Side-chain swaps in a nanobody against a DUF3168 domain-containing protein

The target is a DUF3168 domain-containing protein: MFIIVDFRDIFVKTFVALANDSELIKLLDIDLAEVTDSNERMGKIREQIKESIKPNDILNNNNTRLCIHPETGEWQPSRQVIKYLAVDVHITNDRDEIDRRANKIVKRIIEVLDTRERKLHNLKPLEIGLIGLQYKKDSAEESQSSGWQKYSVVFEYRFLKL

The starting nanobody, numbered sequentially along its chain, is: EVQLVESGGGLVQAGDSLRLSCTASGRISSVQPIAWFRQAPGKEREFVSVIRRFDGATDYADSVRGRFSISADSAKNTVYLQMNSLKPEDTAVYYCAVARGFFIDLLRKAKDYGHWGQGTQVTVSS

Here is the predicted structure of the unmutated complex.
């Protein structure tokens, strides 16, 4: 059976959900207060919310990065395909020590994306797959850069087999 | 090619209600906001309301807030504008359009939109 799943669509939708959340933007220290141009806003956000496996520009500045990428694994129960998406938080030790910022960012990512958390806030599921994104786990992971921490937040999404 | 078709316009009395529909022929991603604009004779197109179907976010022009309500039916690829307590000042051709960007709070000008419908006339007599 040929499974048609547009991973580009999943990344775009996840990005748009995160990029439009003012609390998350504030937690990422992205200053949009005087930005009235859509392209400029997109540019500033894309410096810190990326469609990649890892940031490739941490030498440019110490700003927190979110990296959105597919996660390994697949399950095909009956007529469904279940796949995984990760949102990784890359944050410096200094920024996290101020107020346990990483935990706040992880919690907010889950509140923005997870179908159950959205329901608790009277929001409809995101139109991603059959039932939106469902939170699976978050974990601290080894960072490849000194002075940085990495946290991975993993979501499940589902599509019908074709 | 995406085409937008507005319907539901007509002649009504002040205080009446109307519901406009905007149906798309073709694929519009749910992350792309869809808006209603209106244009009175001799005036420029004016933002009325916008919805992003993906997450349900909406916005309204101050002149219609509380009287107009925007909604969507993703299964029918249709966006609605419920217009209550209509006033003669609401007389205009109403257009729907697809946004070029994603940030609803920055999508209030006609230049922010591509793919316009042909429009439907709403006339409110006193």
């Amino acid at each position: 059976m040929f499974i048609i799943v547009d991973f580009r669509d999943i990344f775009v939708k996840t990005f748009v959900a995160l990029a439009n959340d003012s609390e998350l933007i504030k937690l990422l220290d992205i200053d949009l207060a005087e930005v009235t141009d859509s392209n400029e806003r997109m540019g500033k956000i894309r410096e810190q919310i990326k469609e990649s496996i890892k940031p490739n520009d941490i030498l440019n500045n110490n700003n927190t990065r979110l990296c959105i990428h597919p996660e390994t694994g697949e399950w095909q129960p009956s007529r469904q395909v279940i796949k995984y998406l990760a949102v990784d938080v890359h944050i410096t030790n200094d920024r996290d020590e101020i107020d346990r910022r990483a935990n706040k960012i992880v919690k907010r990512i889950i509140e923005v994306l997870d179908t159950r958390e959205r329901k608790l806030h009277n929001l409809k599921p995101l139109e991603i797959g059959l039932i939106g994104l469902q939170y699976k786990k978050d974990s601290a992971e080894e960072s490849q850069s000194s002075g940085w921490q990495k946290y991975s937040v993993v979501f499940e999404y589902r599509f019908l087999k074709l | 090619e995406v085409q937008l078709v507005e319907s539901g316009g007509g002649l009504v009395q002040a205080g009446d209600s109307l519901r406009l529909s905007c149906t798309a022929s073709g694929r519009i991603s749910s992350v792309q906001p869809i808006a209603w604009f209106r244009q009175a004779p001799g005036k420029e197109r004016e933002f009325v309301s916008v919805i992003r179907r993906f997450d349900g976010a909406t916005d309204y022009a101050d002149s219609v807030r509380g009287r107009f309500s925007i909604s969507a039916d993703s299964a029918k690829n249709t966006v609605y504008l419920q217009m209550n307590s209509l006033k003669p000042e609401d007389t205009a051709v109403y257009y729907c359009a697809v946004a070029r960007g994603f940030f609803i709070d920055l999508l209030r000008k006609a230049k922010d939109y591509g793919h316009w419908g042909q429009g439907t006339q709403v006339t409110v007599s006193s």

Every structure and outcome here reflects how a prediction model sees the interface, and none is a laboratory measurement.

The first variant makes the swap L106Q in the binder's CDR3 loop. The predicted effect is strongly negative relative to the starting design, which serves as the reference until a variant improves on it. Leu106 rests against target Thr36, Ser38 and Arg41, where a loop meets a helix. With glutamine, no reliable binding arrangement emerges. Even polar residues offer carbon surfaces for packing, and leucine probably covers these better than an amide can.

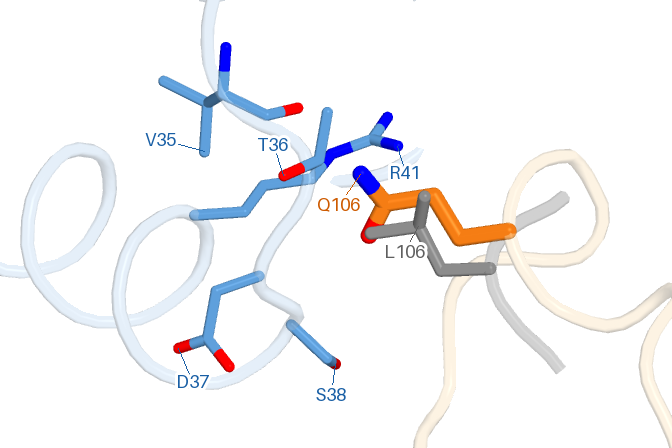
L106Q is shown with the old side chain in gray, the new one in orange, and target residues including Thr36, Ser38 and Arg41 in blue. Here and below, any dashes link polar atoms that lie close in one sampled model; some don't hold up in repeat predictions, and the text doesn't count them.

D105E, one position earlier in CDR3, is predicted to be very harmful. Binder Asp105 forms a salt bridge with target Arg41, whereas the glutamate variant cannot be placed on the target with confidence. The swap keeps the charge and adds one methylene, which suggests that the length of the side chain matters here.

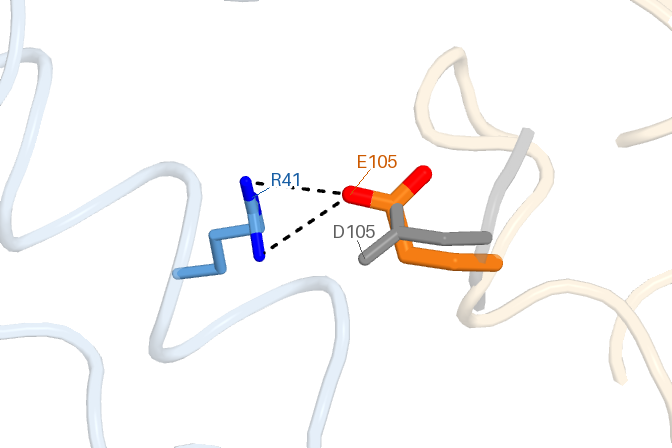
D105E is shown beside target Arg41.

The variant V31Q/I104Q/D105E is computed to be highly unfavorable. In the reference, Val31 of CDR1 lies against target Lys13 and Val16, Ile104 only grazes target Asn20, and Asp105 pairs with target Arg41. The variant's docking is uncertain. Because D105E is very harmful alone, this tells us little about either glutamine.

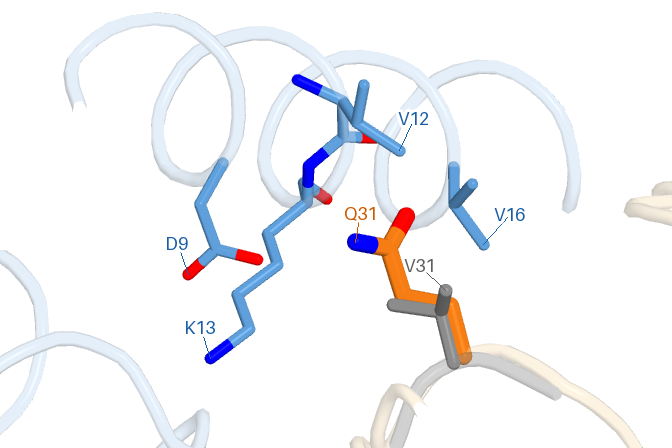
V31Q is overlaid on the reference pose near target Val12, Lys13 and Val16.

For D105P, the predicted effect is strongly negative, and no dependable complex is modelled. Proline cannot form the salt bridge to target Arg41, and it restricts the CDR3 backbone. Together with the glutamate result, this suggests that both the charge and the shape of aspartate suit the position.

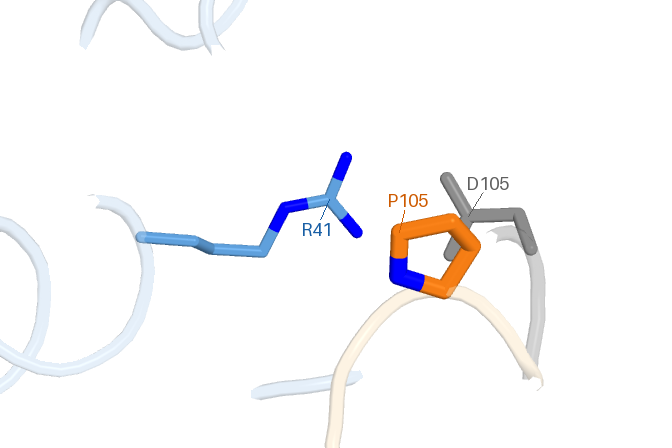
D105P is overlaid on the reference pose beside target Arg41.

F103N, also in CDR3, is predicted to be very harmful. Binder Phe103 spans two target helices, touching Ala19 and Asn20 on one and Arg41, Met42 and Ile45 on the other. The asparagine variant finds no convincing position on the target, plausibly because a small polar group cannot replace the ring's broad nonpolar face.

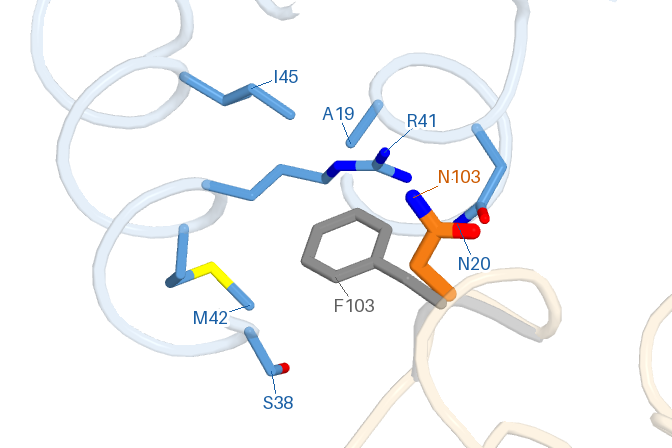
F103N is overlaid on the reference pose among target Ala19, Asn20, Arg41, Met42 and Ile45.

In CDR2, F54R is computed to be highly unfavorable. Binder Phe54 sits between Lys13 and Ala17 of a target helix and Leu126, Glu127 and Ile128 of a target loop, with a backbone-to-backbone hydrogen bond to Glu127. Arginine leaves the binding mode unresolved. A likely reason is the cost of putting a positive charge in a largely nonpolar site next to a lysine.

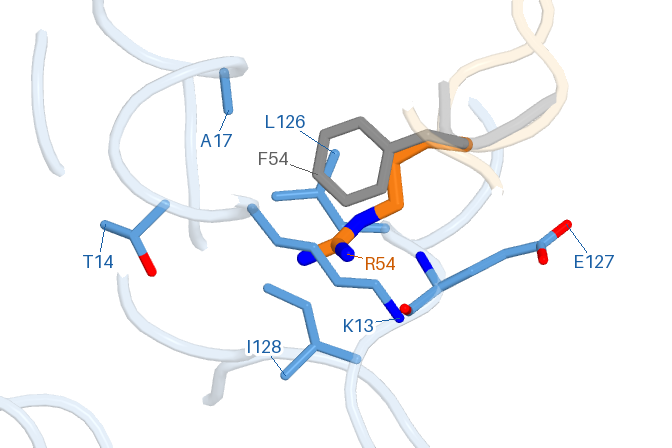
F54R is overlaid on the reference pose near target Lys13, Ala17, Leu126 and Ile128.

D55E/F103D/L106S has a strongly negative predicted effect. Binder Asp55 only brushes target Arg118, Lys124 and Leu126, while Phe103 and Leu106 provide much of the packing around target Arg41. The variant yields no trustworthy pose. Trading two large nonpolar groups for small polar ones is a plausible cause, though the three swaps cannot be separated.

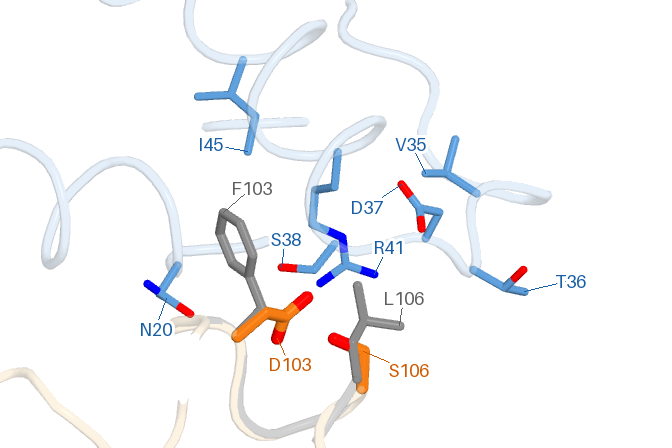
F103D and L106S are overlaid on the reference pose near target Asn20, Thr36, Ser38, Arg41 and Ile45.

V31I is predicted to be helpful. Isoleucine keeps valine's contacts with target Lys13 and Val16 and also reaches Val12 on the same helix. It has the same branching near the backbone and one more carbon, so it probably extends the nonpolar contact without disturbing CDR1. This variant becomes the reference.

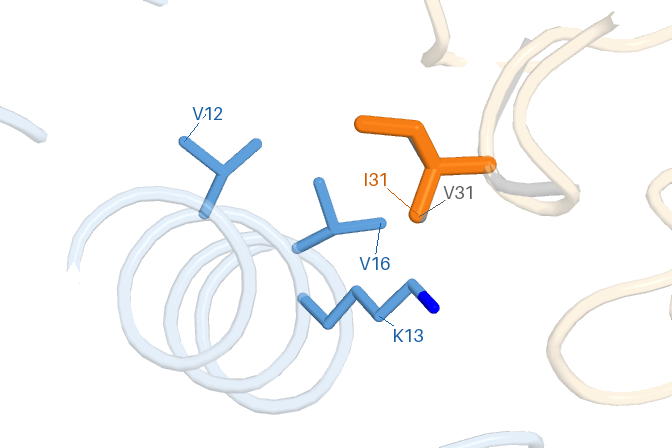
V31I is shown against target Val12, Lys13 and Val16.

Adding L106F to the new reference is computed to be highly unfavorable. Phenylalanine touches target Thr36, Ser38 and Arg41, as leucine does, and adds Asp37. These contacts do not explain the loss, and they show that touching more of the target need not improve a design. Leu106 stays.

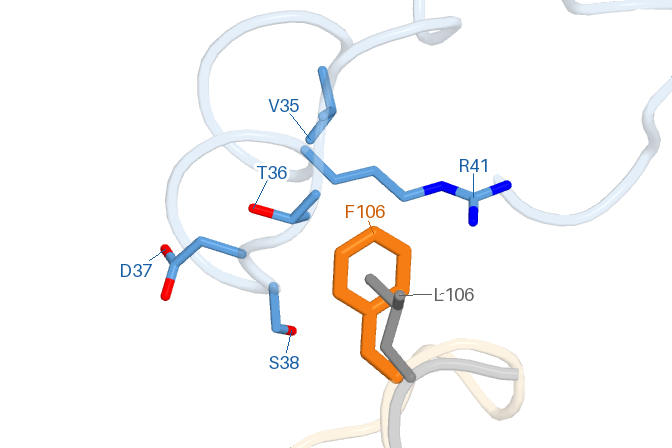
L106F is shown beside target Thr36, Asp37, Ser38 and Arg41.

With I31S/F54T/F103W, the predicted effect is strongly negative, and the nanobody has no well-defined placement. Serine and threonine remove nonpolar bulk that lies against target Lys13 and Val16, while tryptophan brings a larger ring to the site by target Met42 and Ile45. Lost packing, crowding or both could be responsible.

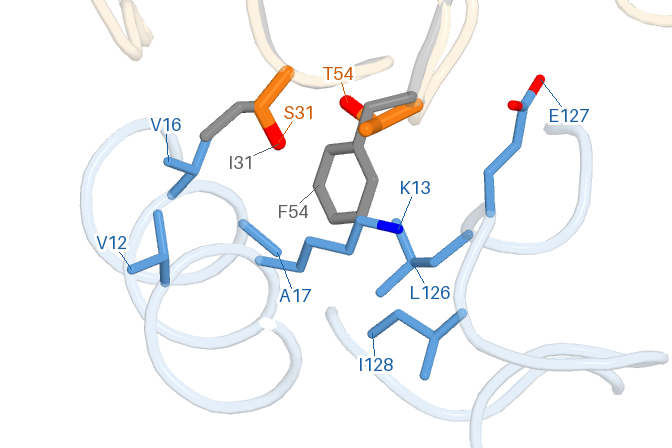
F54T and I31S are overlaid on the reference pose near target Val12, Lys13, Val16 and Leu126.

F102K, in CDR3, is predicted to be harmful. Binder Phe102 covers the nonpolar target residues Val16 and Met42. The variant docks differently, with Lys102 forming salt bridges to target Asp6 and Asp9, packing against Asp9, and making a backbone hydrogen bond with Arg8. Lysine presumably suits that acidic patch better than the original site, but the new pairings do not make up for the change, and the swap is dropped.

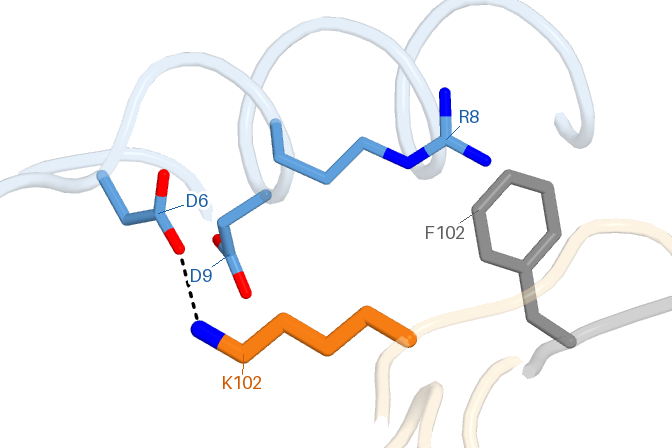
F102K is shown near target Asp6, Arg8 and Asp9, with the earlier binder overlaid on the variant's pose.

F54L is computed to be favorable. Like the phenylalanine in the current reference, Leu54 contacts target Lys13, Val16, Ala17, Leu126 and Ile128. It keeps the backbone hydrogen bond to target Glu127, although it no longer packs against that residue. The contacts change little, so we can only infer that a smaller, still hydrophobic side chain fits more comfortably between helix and loop. The reference now carries V31I/F54L.

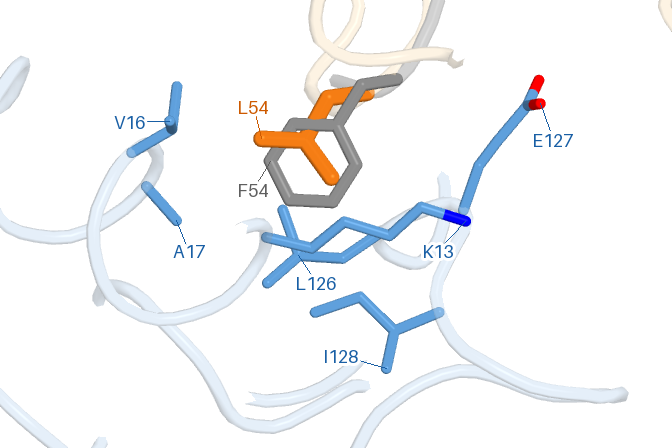
F54L is shown among target Lys13, Val16, Ala17, Leu126, Glu127 and Ile128.

At the same position, L54Y is predicted to be very harmful. Leucine's fit between the target helix and loop gives way to an uncertain complex. Tyrosine is phenylalanine plus a hydroxyl, which may be too long or too polar for this site. That reading also agrees with the poor result for arginine and the preference for leucine, which is retained.

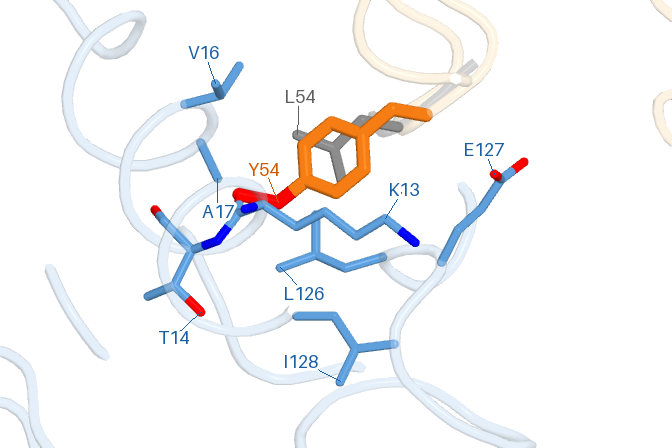
L54Y is shown among target Lys13, Thr14, Ala17, Leu126 and Ile128.

For R53K/G101S/F102I, the predicted effect is positive. Binder Arg53 only skims target Glu127 in the reference, whereas Lys53 packs against it and makes a backbone hydrogen bond with target Lys124. Ser101 lightly touches target Ser38, where glycine has no consistent contact. Ile102 keeps phenylalanine's contacts with target Val16 and Met42, so that patch apparently accepts a nonpolar group without a ring. Elsewhere, binder Phe103 gains contact with target Ser38, and framework Ser74 loses its hydrogen bond to target Glu127. No single swap can take the credit, and all three pass into the reference.

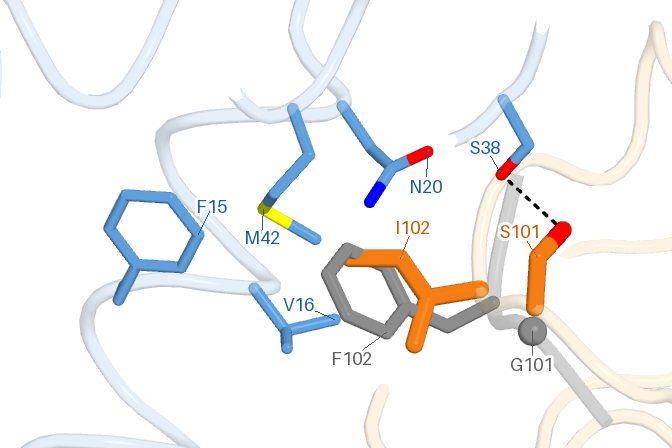
F102I and G101S are shown near target Val16, Asn20, Ser38 and Met42.

The CDR2 variant R52T/D55M/G56E is computed to be highly unfavorable. Binder Arg52 packs against target Asn20 and hydrogen bonds to it, while the shorter Thr52 makes no lasting contact. Met55 keeps aspartate's backbone hydrogen bond with target Arg118 and adds packing against Val16, Ala17 and Asn20. Glu56 forms a salt bridge with target Lys124, which glycine hardly reaches. Other contacts shift too: binder Ser30 and Ser74 engage target Glu127 and binder Ile102 gains a backbone hydrogen bond with target Asn20, but Lys53 loses both its contacts and Leu54 leaves target Ala17. The gains may come at the cost of a well-seated CDR2, though no one swap can be blamed. None is kept.

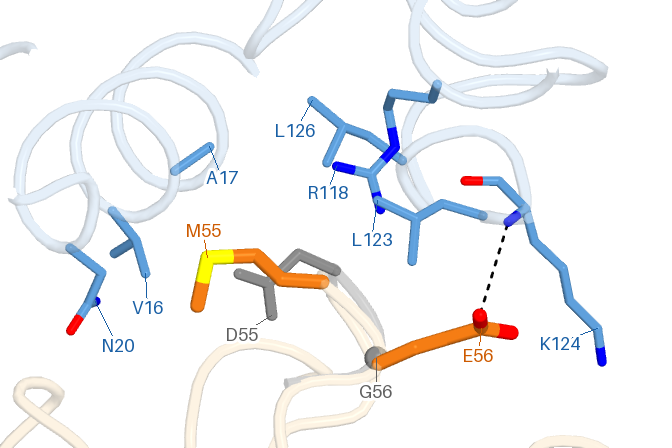
D55M and G56E are shown near target Val16, Ala17, Asn20, Arg118 and Lys124.

The best design overall carries V31I/R53K/F54L/G101S/F102I. It is computed to be far more favorable than the start, and its interface is predicted with confidence.

Its sequence is: EVQLVESGGGLVQAGDSLRLSCTASGRISSIQPIAWFRQAPGKEREFVSVIRKLDGATDYADSVRGRFSISADSAKNTVYLQMNSLKPEDTAVYYCAVARSIFIDLLRKAKDYGHWGQGTQVTVSS

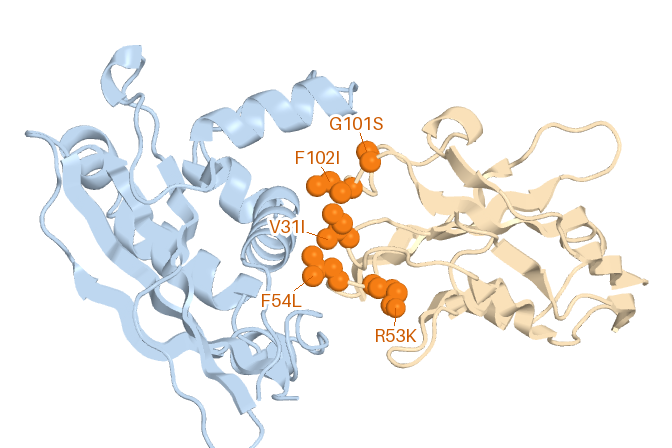
The final complex shows the target in pale blue and the binder in pale orange, with side chains that differ from the start as orange spheres.

Against this target, the predictions favor nonpolar side chains of well-matched size. Binder position 31 does best with isoleucine against target Lys13 and Val16, although its extra contact with Val12 does not persist in the final model. Position 54 favors leucine between that helix and the target loop around Leu126. In CDR3, the predictions favor a hydrophobic residue such as isoleucine at 102 over target Val16 and Met42, phenylalanine at 103 across the two helices, and leucine at 106 beside target Thr36, Ser38 and Arg41.

Around this packing, the favored design pairs binder Asp105 with target Arg41 and binder Arg52 with target Asn20. Binder Lys53, Leu54 and Asp55 make backbone hydrogen bonds with target Lys124, Glu127 and Arg118, respectively. The predictions argue against polar or charged replacements at the packing positions, tyrosine at 54, phenylalanine at 106, glutamate or proline at 105, and changes to CDR2 that gain new contacts by giving up established ones.